The target is a bacterial plasmid stabilization system protein.

Target sequence: MKIVQILQSRKFDKQYKKLPDDIKKAYQKQLGFLLSDSQHPSLNMKKLQGEDNIWECRINISYRFTFQFENNIIYLRSIGTHSILKFPLILS

Starting nanobody, numbered sequentially along the chain: QVQLVESGGGLVQPGGRLRLSCAASGFTVNPPLMQWYRQSPGTERELVAAIGLSGRSTDYGDSVKGRFTISRDNAKTTVYLEMNSLKPEDTATYYCSAYALAKYYWGRGTQVTVSS

The predicted pose of the binder on its target:
């Protein structure tokens, strides 16, 4: 995956600010894996069902983030606990 | 606080080479994405090169492919741009950027002038 730009939704920004500091660091590590090797097993990257080009990556046992990517740009949509995965349409 | 400082710019003849450095400080972890941009007066800022955390994922603007090489040293939190076969069209202010901690950071830029 060749990524030249990262964009963030306002929702992502609000959710990120609320994260504990250790989760912020873990997110940055996982983003580094995503940009270097999207097949890295700790990412547990998977496409969200019923959504065009929306993906989920694991941060740890409890935390996830979601994004779209196209034309070498990642658009970060949401970050938080497992509950964001149950209702992805509400998070948009 | 976070700071990016570019260096290594200067005046060089066509066909010459330069090496730019961007020293990053104030980051608690290495930025997952670092980039070089350039801008000439009267033009839009243009992506030159991008590099991921491992240093293995790289990309380049079409006008510099094969001539420029981006690299990084994570122990020093520094990104480099090796510029070879320089042309007058490469004349610009070169800016370092980093994405980290859900934000973009920018340096002040360093001038590169390619002229006879």
């Amino acid at each position: 995956m060749k990524i030249v730009q990262i964009l963030q939704s306002r929702k992502f920004d609000k959710q990120y600010k609320k994260l504990p500091d250790d989760i912020k660091k873990a997110y940055q590590k996982q983003l580094g894996f995503l940009l270097s090797d999207s097949q890295h097993p700790s990412l547990n990257m998977k496409k969200l069902q019923g959504e065009d080009n929306i993906w989920e990556c694991r941060i740890n046992i409890s935390y996830r983030f979601t994004f779209q990517f196209e034309n070498n740009i990642i658009y970060l949509r949401s970050i938080g606990t497992h509950s964001i995965l149950k209702f992805p349409l509400i998070l948009s | 606080q976070v700071q990016l400082v570019e260096s290594g710019g200067g005046l060089v003849q066509p066909g010459g080479r330069l090496r730019l450095s961007c020293a990053a400080s104030g980051f608690t972890v290495n930025p997952p994405l670092m980039q070089w941009y350039r801008q000439s007066p009267g033009t839009e800022r243009e992506l030159v090169a991008a590099i991921g955390l491992s240093g293995r994922s790289t990309d380049y603007g079409d006008s510099v492919k094969g001539r420029f090489t981006i690299s990084r040293d994570n122990a020093k939190t520094t990104v480099y741009l090796e510029m070879n076969s320089l042309k007058p069209e490469d004349t610009a202010t070169y800016y370092c950027s980093a994405y980290a901690l859900a934000k973009y950071y920018w340096g002040r830029g360093t001038q590169v002038t390619v002229s006879s």

All structures and binding outcomes here come from computation, not from measurement.

## Mutant 1

The nanobody's first substitutions are D59→E + L101→F + A102→S + Y104→H. The original residues touch target V4, Q28, Y16 and I6, respectively, and A102's backbone hydrogen-bonds to target Q8. The modelled interaction gets much weaker, so the starting design remains the reference, meaning the best design so far. No reliable binding geometry emerges, and no single substitution can be blamed.

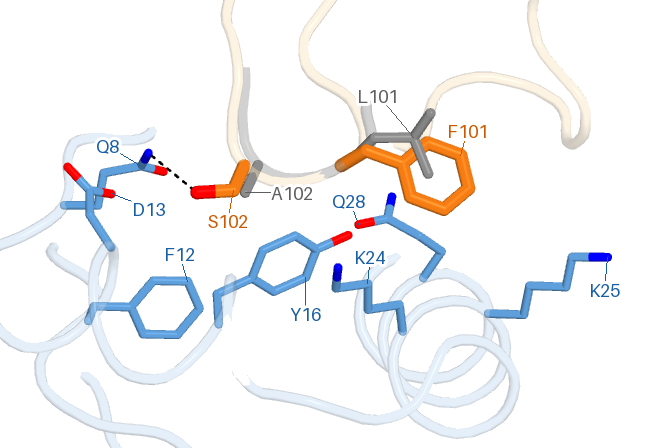
A102→S and L101→F near target Q8, Y16 and Q28, with old side chains gray, new ones orange and target residues blue. Dashes in these pictures mark polar contacts in a single prediction; the text counts only contacts that most of the models share.

## Mutant 2

Y99→M replaces a CDR3 tyrosine that lies against target I6, Q8 and L31 and hydrogen-bonds to Q8 and Y27. Predicted binding weakens sharply, and the tyrosine stays. The mutant's placement is uncertain, but methionine probably lacks the flat surface and hydroxyl this site needs.

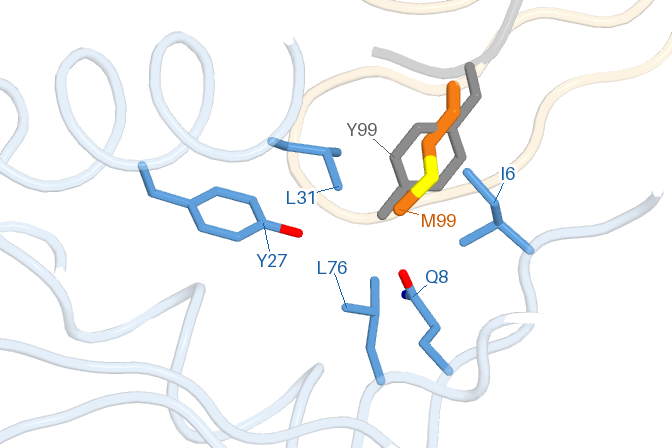
Y99→M among target I6, Q8, Y27 and L31.

## Mutant 3

In A100→Q + L101→I, both CDR3 positions face target Q28: A100 grazes it, while L101 rests against it and adds a backbone hydrogen bond. The pair makes the modelled interaction far weaker and is dropped. Added bulk or β-branching might distort the loop, though there is no dependable structure to check.

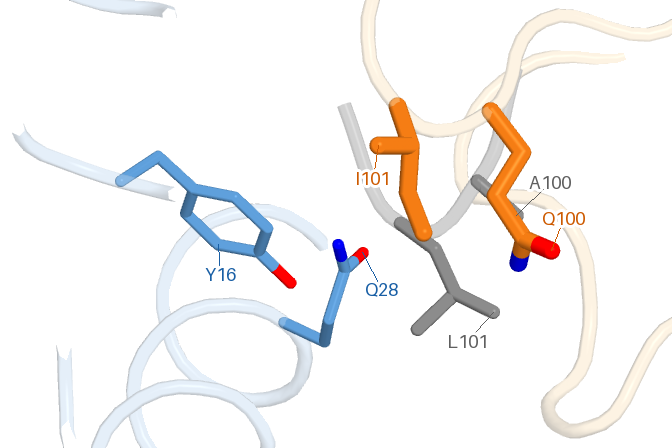
A100→Q and L101→I beside target Y16 and Q28.

## Mutant 4

P32→W + A100→T changes a CDR1 proline touching target Q28 and L31, along with the alanine at the edge of Q28. The result is much weaker predicted binding, leaving the reference unchanged. The new contacts are unresolved. Tryptophan may be too large to fit against this helix, but threonine could also contribute.

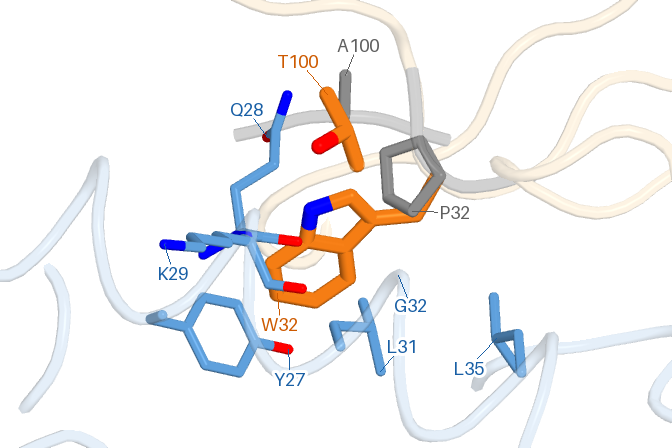
P32→W and A100→T overlaid on the reference pose, near target Q28, L31 and L35.

## Mutant 5

Y99→I puts a branched hydrocarbon where tyrosine covers target I6 and L31 and bonds to Q8 and Y27. The computed interaction weakens greatly, and isoleucine is rejected. With no settled pose, the likely reading is that hydrophobicity alone cannot satisfy this partly polar site.

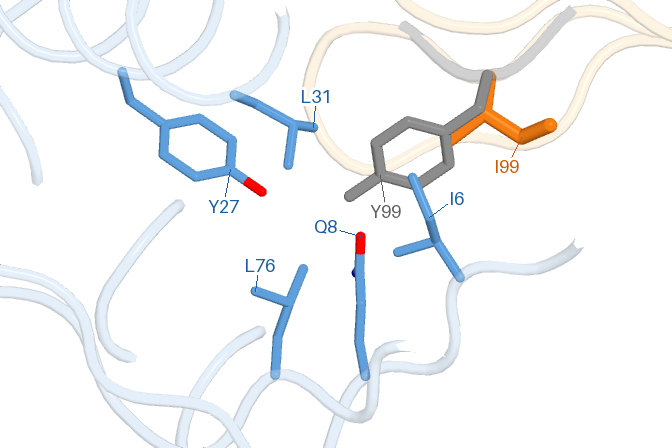
Y99→I superimposed on the reference pose, with target I6, Q8, Y27 and L31.

## Mutant 6

Y99→W exchanges the ring contacting target I6, Q8, Y27 and L31 for a larger aromatic. Binding is predicted to be far weaker, so Y99 is retained. The nanobody cannot be placed reliably. Tryptophan can donate a hydrogen bond, but its shape and donor position presumably fit poorly.

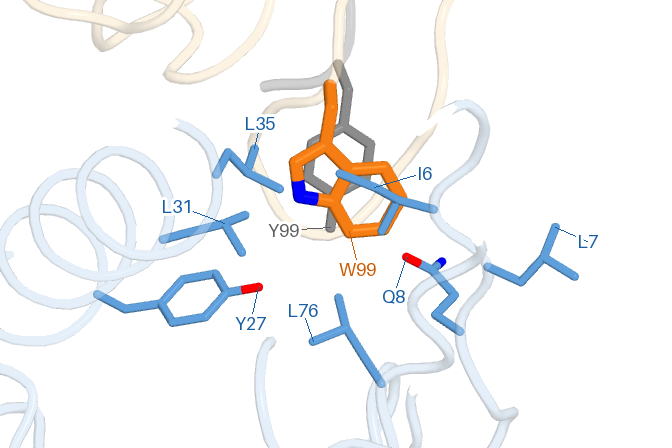
Y99→W surrounded by target I6, Q8, Y27 and L31.

## Mutant 7

L101→N makes a CDR3 position polar where leucine leans on target Q28 and bonds to it through the backbone. The modelled interaction is essentially unchanged, and the reference stands. Asparagine only brushes target Y16 and Q28, suggesting that leucine's contacts contribute little.

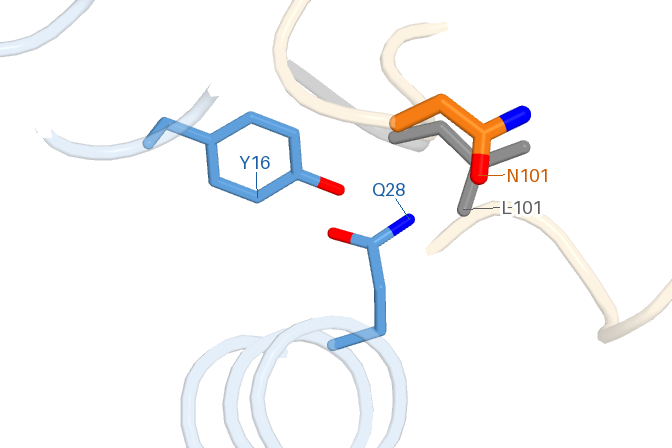
L101→N next to target Y16 and Q28.

## Mutant 8

L53→F + S57→G + Y99→R + A102→V spans CDR2 and CDR3. L53 touches target G32, S57 skims M1, L35 and S36, Y99 bonds to Q8 and Y27, and A102 meets Q8 and Y16. The modelled interaction becomes much weaker, and the set is discarded. No clear pose results. Losing Y99 is a plausible cause, given its single substitutions, but is not isolated here.

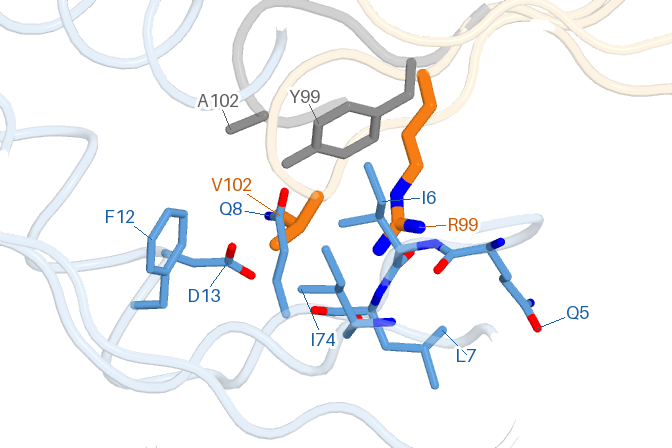
Y99→R and A102→V laid over the reference pose, near target I6, Q8 and F12.

## Mutant 9

Y99→S substitutes a small alcohol for the phenol that contacts target I6, Q8, Y27 and L31. Predicted binding comes out far weaker, so the reference holds. Serine's contacts cannot be assigned, but it is probably too short to fill the space or bring its hydroxyl to the same partners.

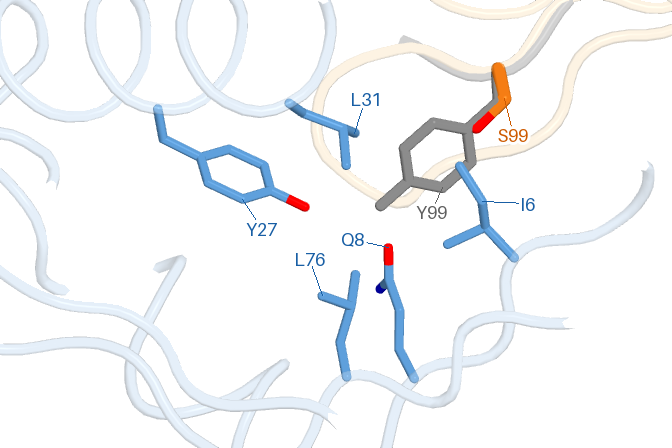
Y99→S placed on the reference pose, among target I6, Q8, Y27 and L31.

## Mutant 10

Next is V29→N + Q35→F + S54→N + Y104→W. V29 touches target Q28, S54's backbone bonds to target S36, and Q35 and Y104 bond to the target backbone at V4 and I6. A large weakening of the computed interaction follows, and nothing is kept. The geometry is uncertain, though losing the groups that bond to the target strand could explain the result.

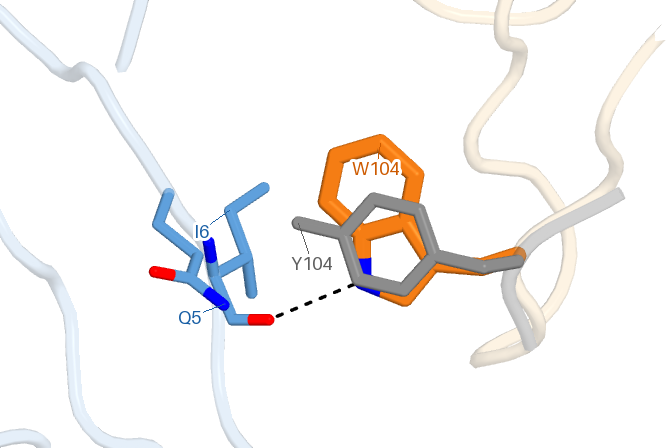
Y104→W beside target Q5 and I6.

## Mutant 11

A50→T + G52→L + S57→T + L101→V mainly alters CDR2. A50 sits against target V4, G52 has no consistent partner, S57 lightly touches target M1, L35 and S36, and L101 meets target Q28. The model gives a much weaker interaction, so the reference is unchanged. Crowding around CDR2 is possible, but no trustworthy contacts explain the loss.

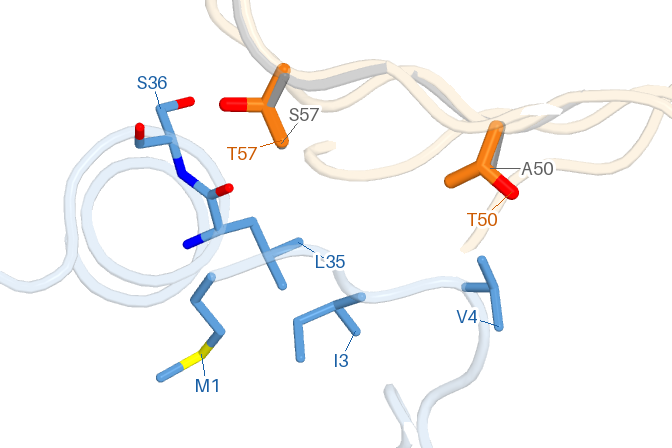
A50→T and S57→T mapped onto the reference pose, near target I3, V4, L35 and S36.

## Mutant 12

P32→V + G52→Y replaces the CDR1 proline on target Q28 and L31 and the CDR2 glycine that lacks a steady contact. The modelled interaction gets stronger, and this mutant becomes the reference.

V32 keeps proline's partners and also reaches target G32 and L35. Y52 lies against target I3 and L35 and hydrogen-bonds to I3's backbone, while binder L53 loses contact with G32. The gain probably comes from covering hydrophobic surface and adding a polar anchor, although the two substitutions' contributions cannot be separated.

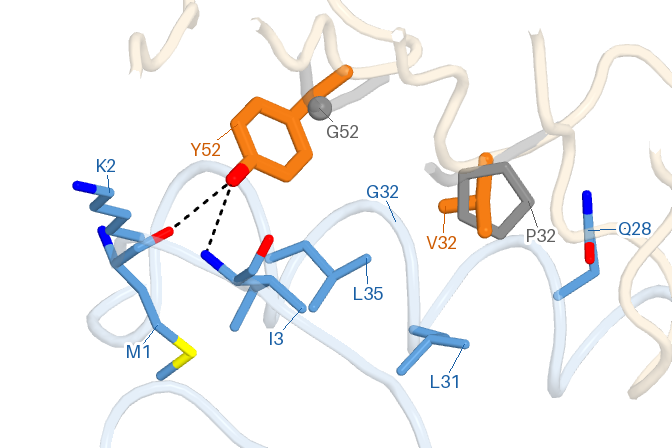
P32→V and G52→Y with target I3, Q28, L31, G32 and L35.

## Mutant 13

S57→N + D59→V + L101→Y + Y104→L is applied to the new reference. Here S57 has no stable partner, D59 touches target K2, and L101 touches target K24 and Q28, with backbone bonds to Y16 and Q28. Y104 rests on target I6 and bonds to its backbone. Predicted binding strengthens, and all four substitutions carry forward.

N57 now contacts target S36, and V59 covers target K2 and V4. Y101 keeps only the backbone bond to Q28, and L104 has no lasting contact. The CDR2 gains, including a nonpolar partner for V4, may outweigh the CDR3 losses.

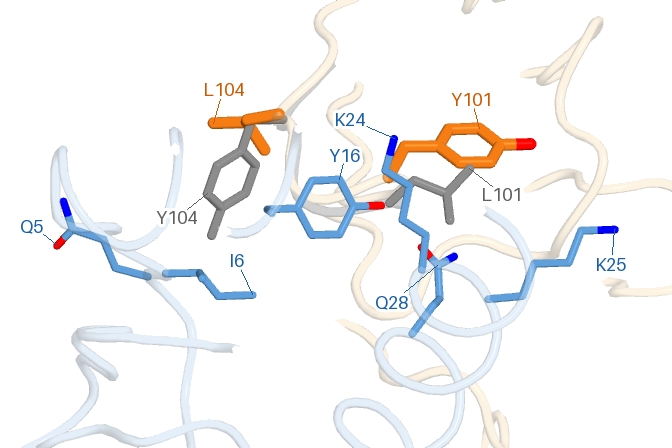
L101→Y and Y104→L near target I6, Y16, K24 and Q28.

## Mutant 14

Y99→K introduces a positive charge where tyrosine still contacts target I6, Q8, Y27 and L31. The computed interaction is far weaker, and lysine is not adopted. No convincing pose is found. A flexible chain probably replaces the ring poorly, and burying its charge could be costly.

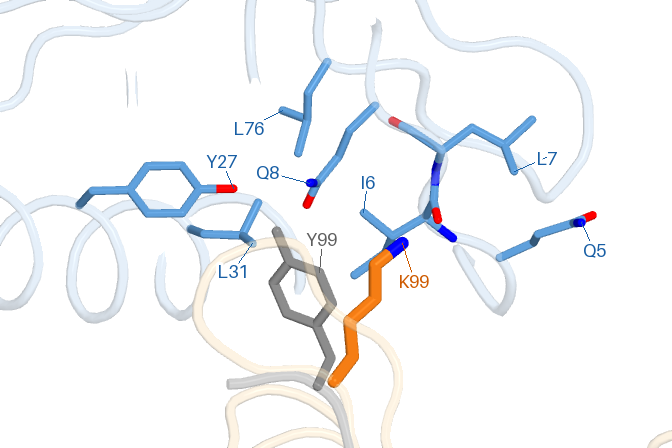
Y99→K overlaid on the reference pose, with target I6, Q8, Y27 and L31.

## Mutant 15

L33→Y + Y52→S changes a CDR1 leucine touching target V4 and I6 and the CDR2 tyrosine holding target I3 and L35. Together they greatly weaken the modelled interaction, so neither is kept.

Y33 takes over the bond to I3's backbone and touches target I3, I6 and L35, while S52 bonds to target S36. However, binder Q35 loses its bond to the V4 backbone. The larger residue at 33 may disturb the fit along the strand, or serine may leave a gap. Plausible new contacts need not compensate for those displaced.

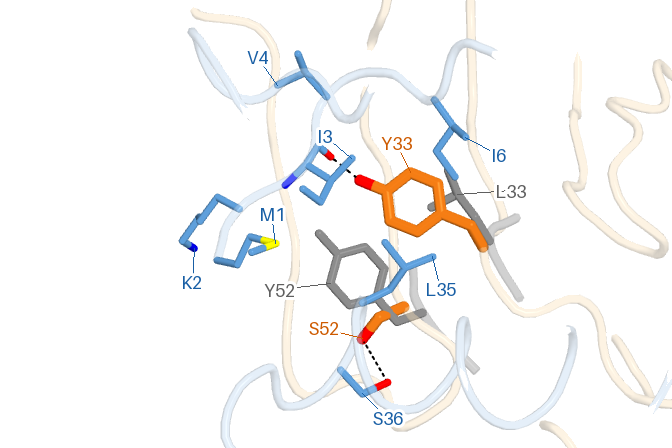
L33→Y and Y52→S around target I3, V4, I6, L35 and S36.

## Mutant 16

L104→Y returns the starting residue to a CDR3 position where leucine makes no persistent contact. The modelled interaction grows stronger, making this the reference.

Tyrosine again lies against target I6 and bonds to its backbone, which likely explains the gain. This single substitution suggests that Y104→L was a cost in mutant 13, masked by its companions.

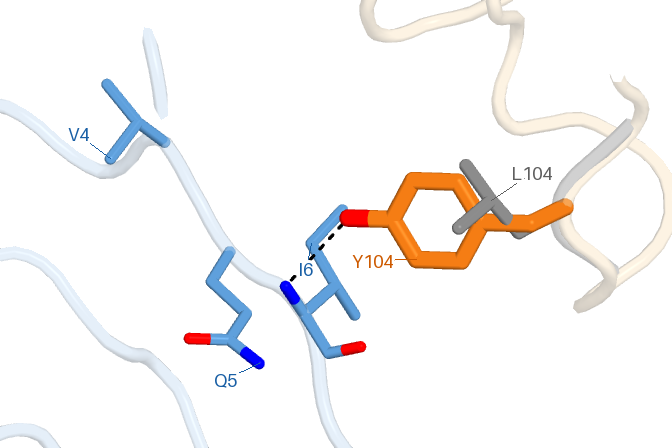
L104→Y alongside target V4, Q5 and I6.

## Mutant 17

V32→L + A102→P alters the valine on target Q28, L31 and L35 and the alanine that touches target Y16 and bonds through its backbone to Q8. Predicted binding turns much weaker, and the reference stays. The bound arrangement is unclear. Proline lacks a backbone NH and may disrupt the Q8 bond, while leucine might crowd the helix.

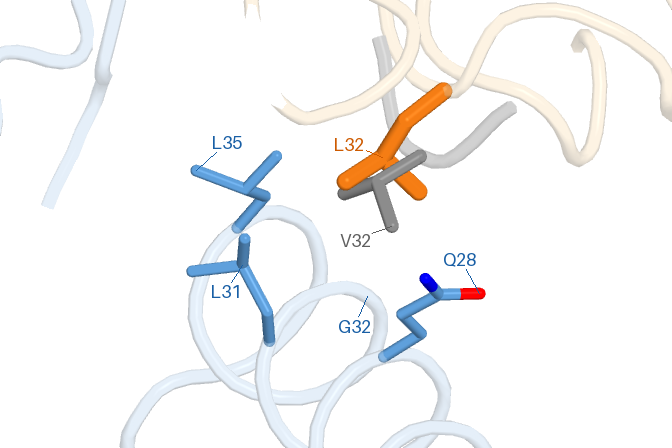
V32→L facing target Q28, L31, G32 and L35.

## What the predictions favor

The best design is mutant 16, carrying P32→V + G52→Y + S57→N + D59→V + L101→Y. Its interface is confidently modelled, and its predicted interaction is much stronger than the starting design's.

Final sequence: QVQLVESGGGLVQPGGRLRLSCAASGFTVNPVLMQWYRQSPGTERELVAAIYLSGRNTVYGDSVKGRFTISRDNAKTTVYLEMNSLKPEDTATYYCSAYAYAKYYWGRGTQVTVSS

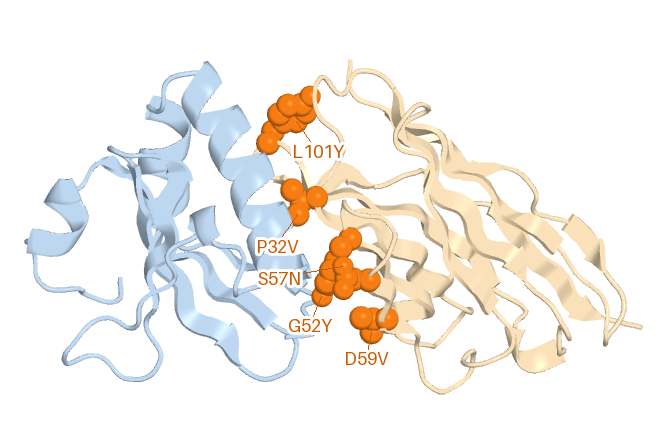
The final complex, with the target pale blue, the binder pale orange and side chains that differ from the start as orange spheres.

The predictions favor binder tyrosines that combine packing with hydrogen bonding: Y99 among target I6, Q8, Y27 and L31, Y104 on I6, and Y52 on I3 and L35. Binder Q35 adds a bond to the V4 backbone, and the small A102 bonds to Q8.

Around these, the favored design has compact hydrophobic residues, with V32 on the target helix, L33 on I6 and V59 on K2 and V4, plus polar N57 bonding to S36. Support for the choices at 32, 52, 57 and 59 comes only from combined substitutions. Position 101 appears more permissive, accepting leucine, asparagine or tyrosine.

Above all, the predictions argue against replacing Y99, and they prefer tyrosine to leucine at 104. More tentatively, they disfavor extra bulk at 32, 33 or 100, proline at 102, and changes that sacrifice hydrogen bonds to the target backbone.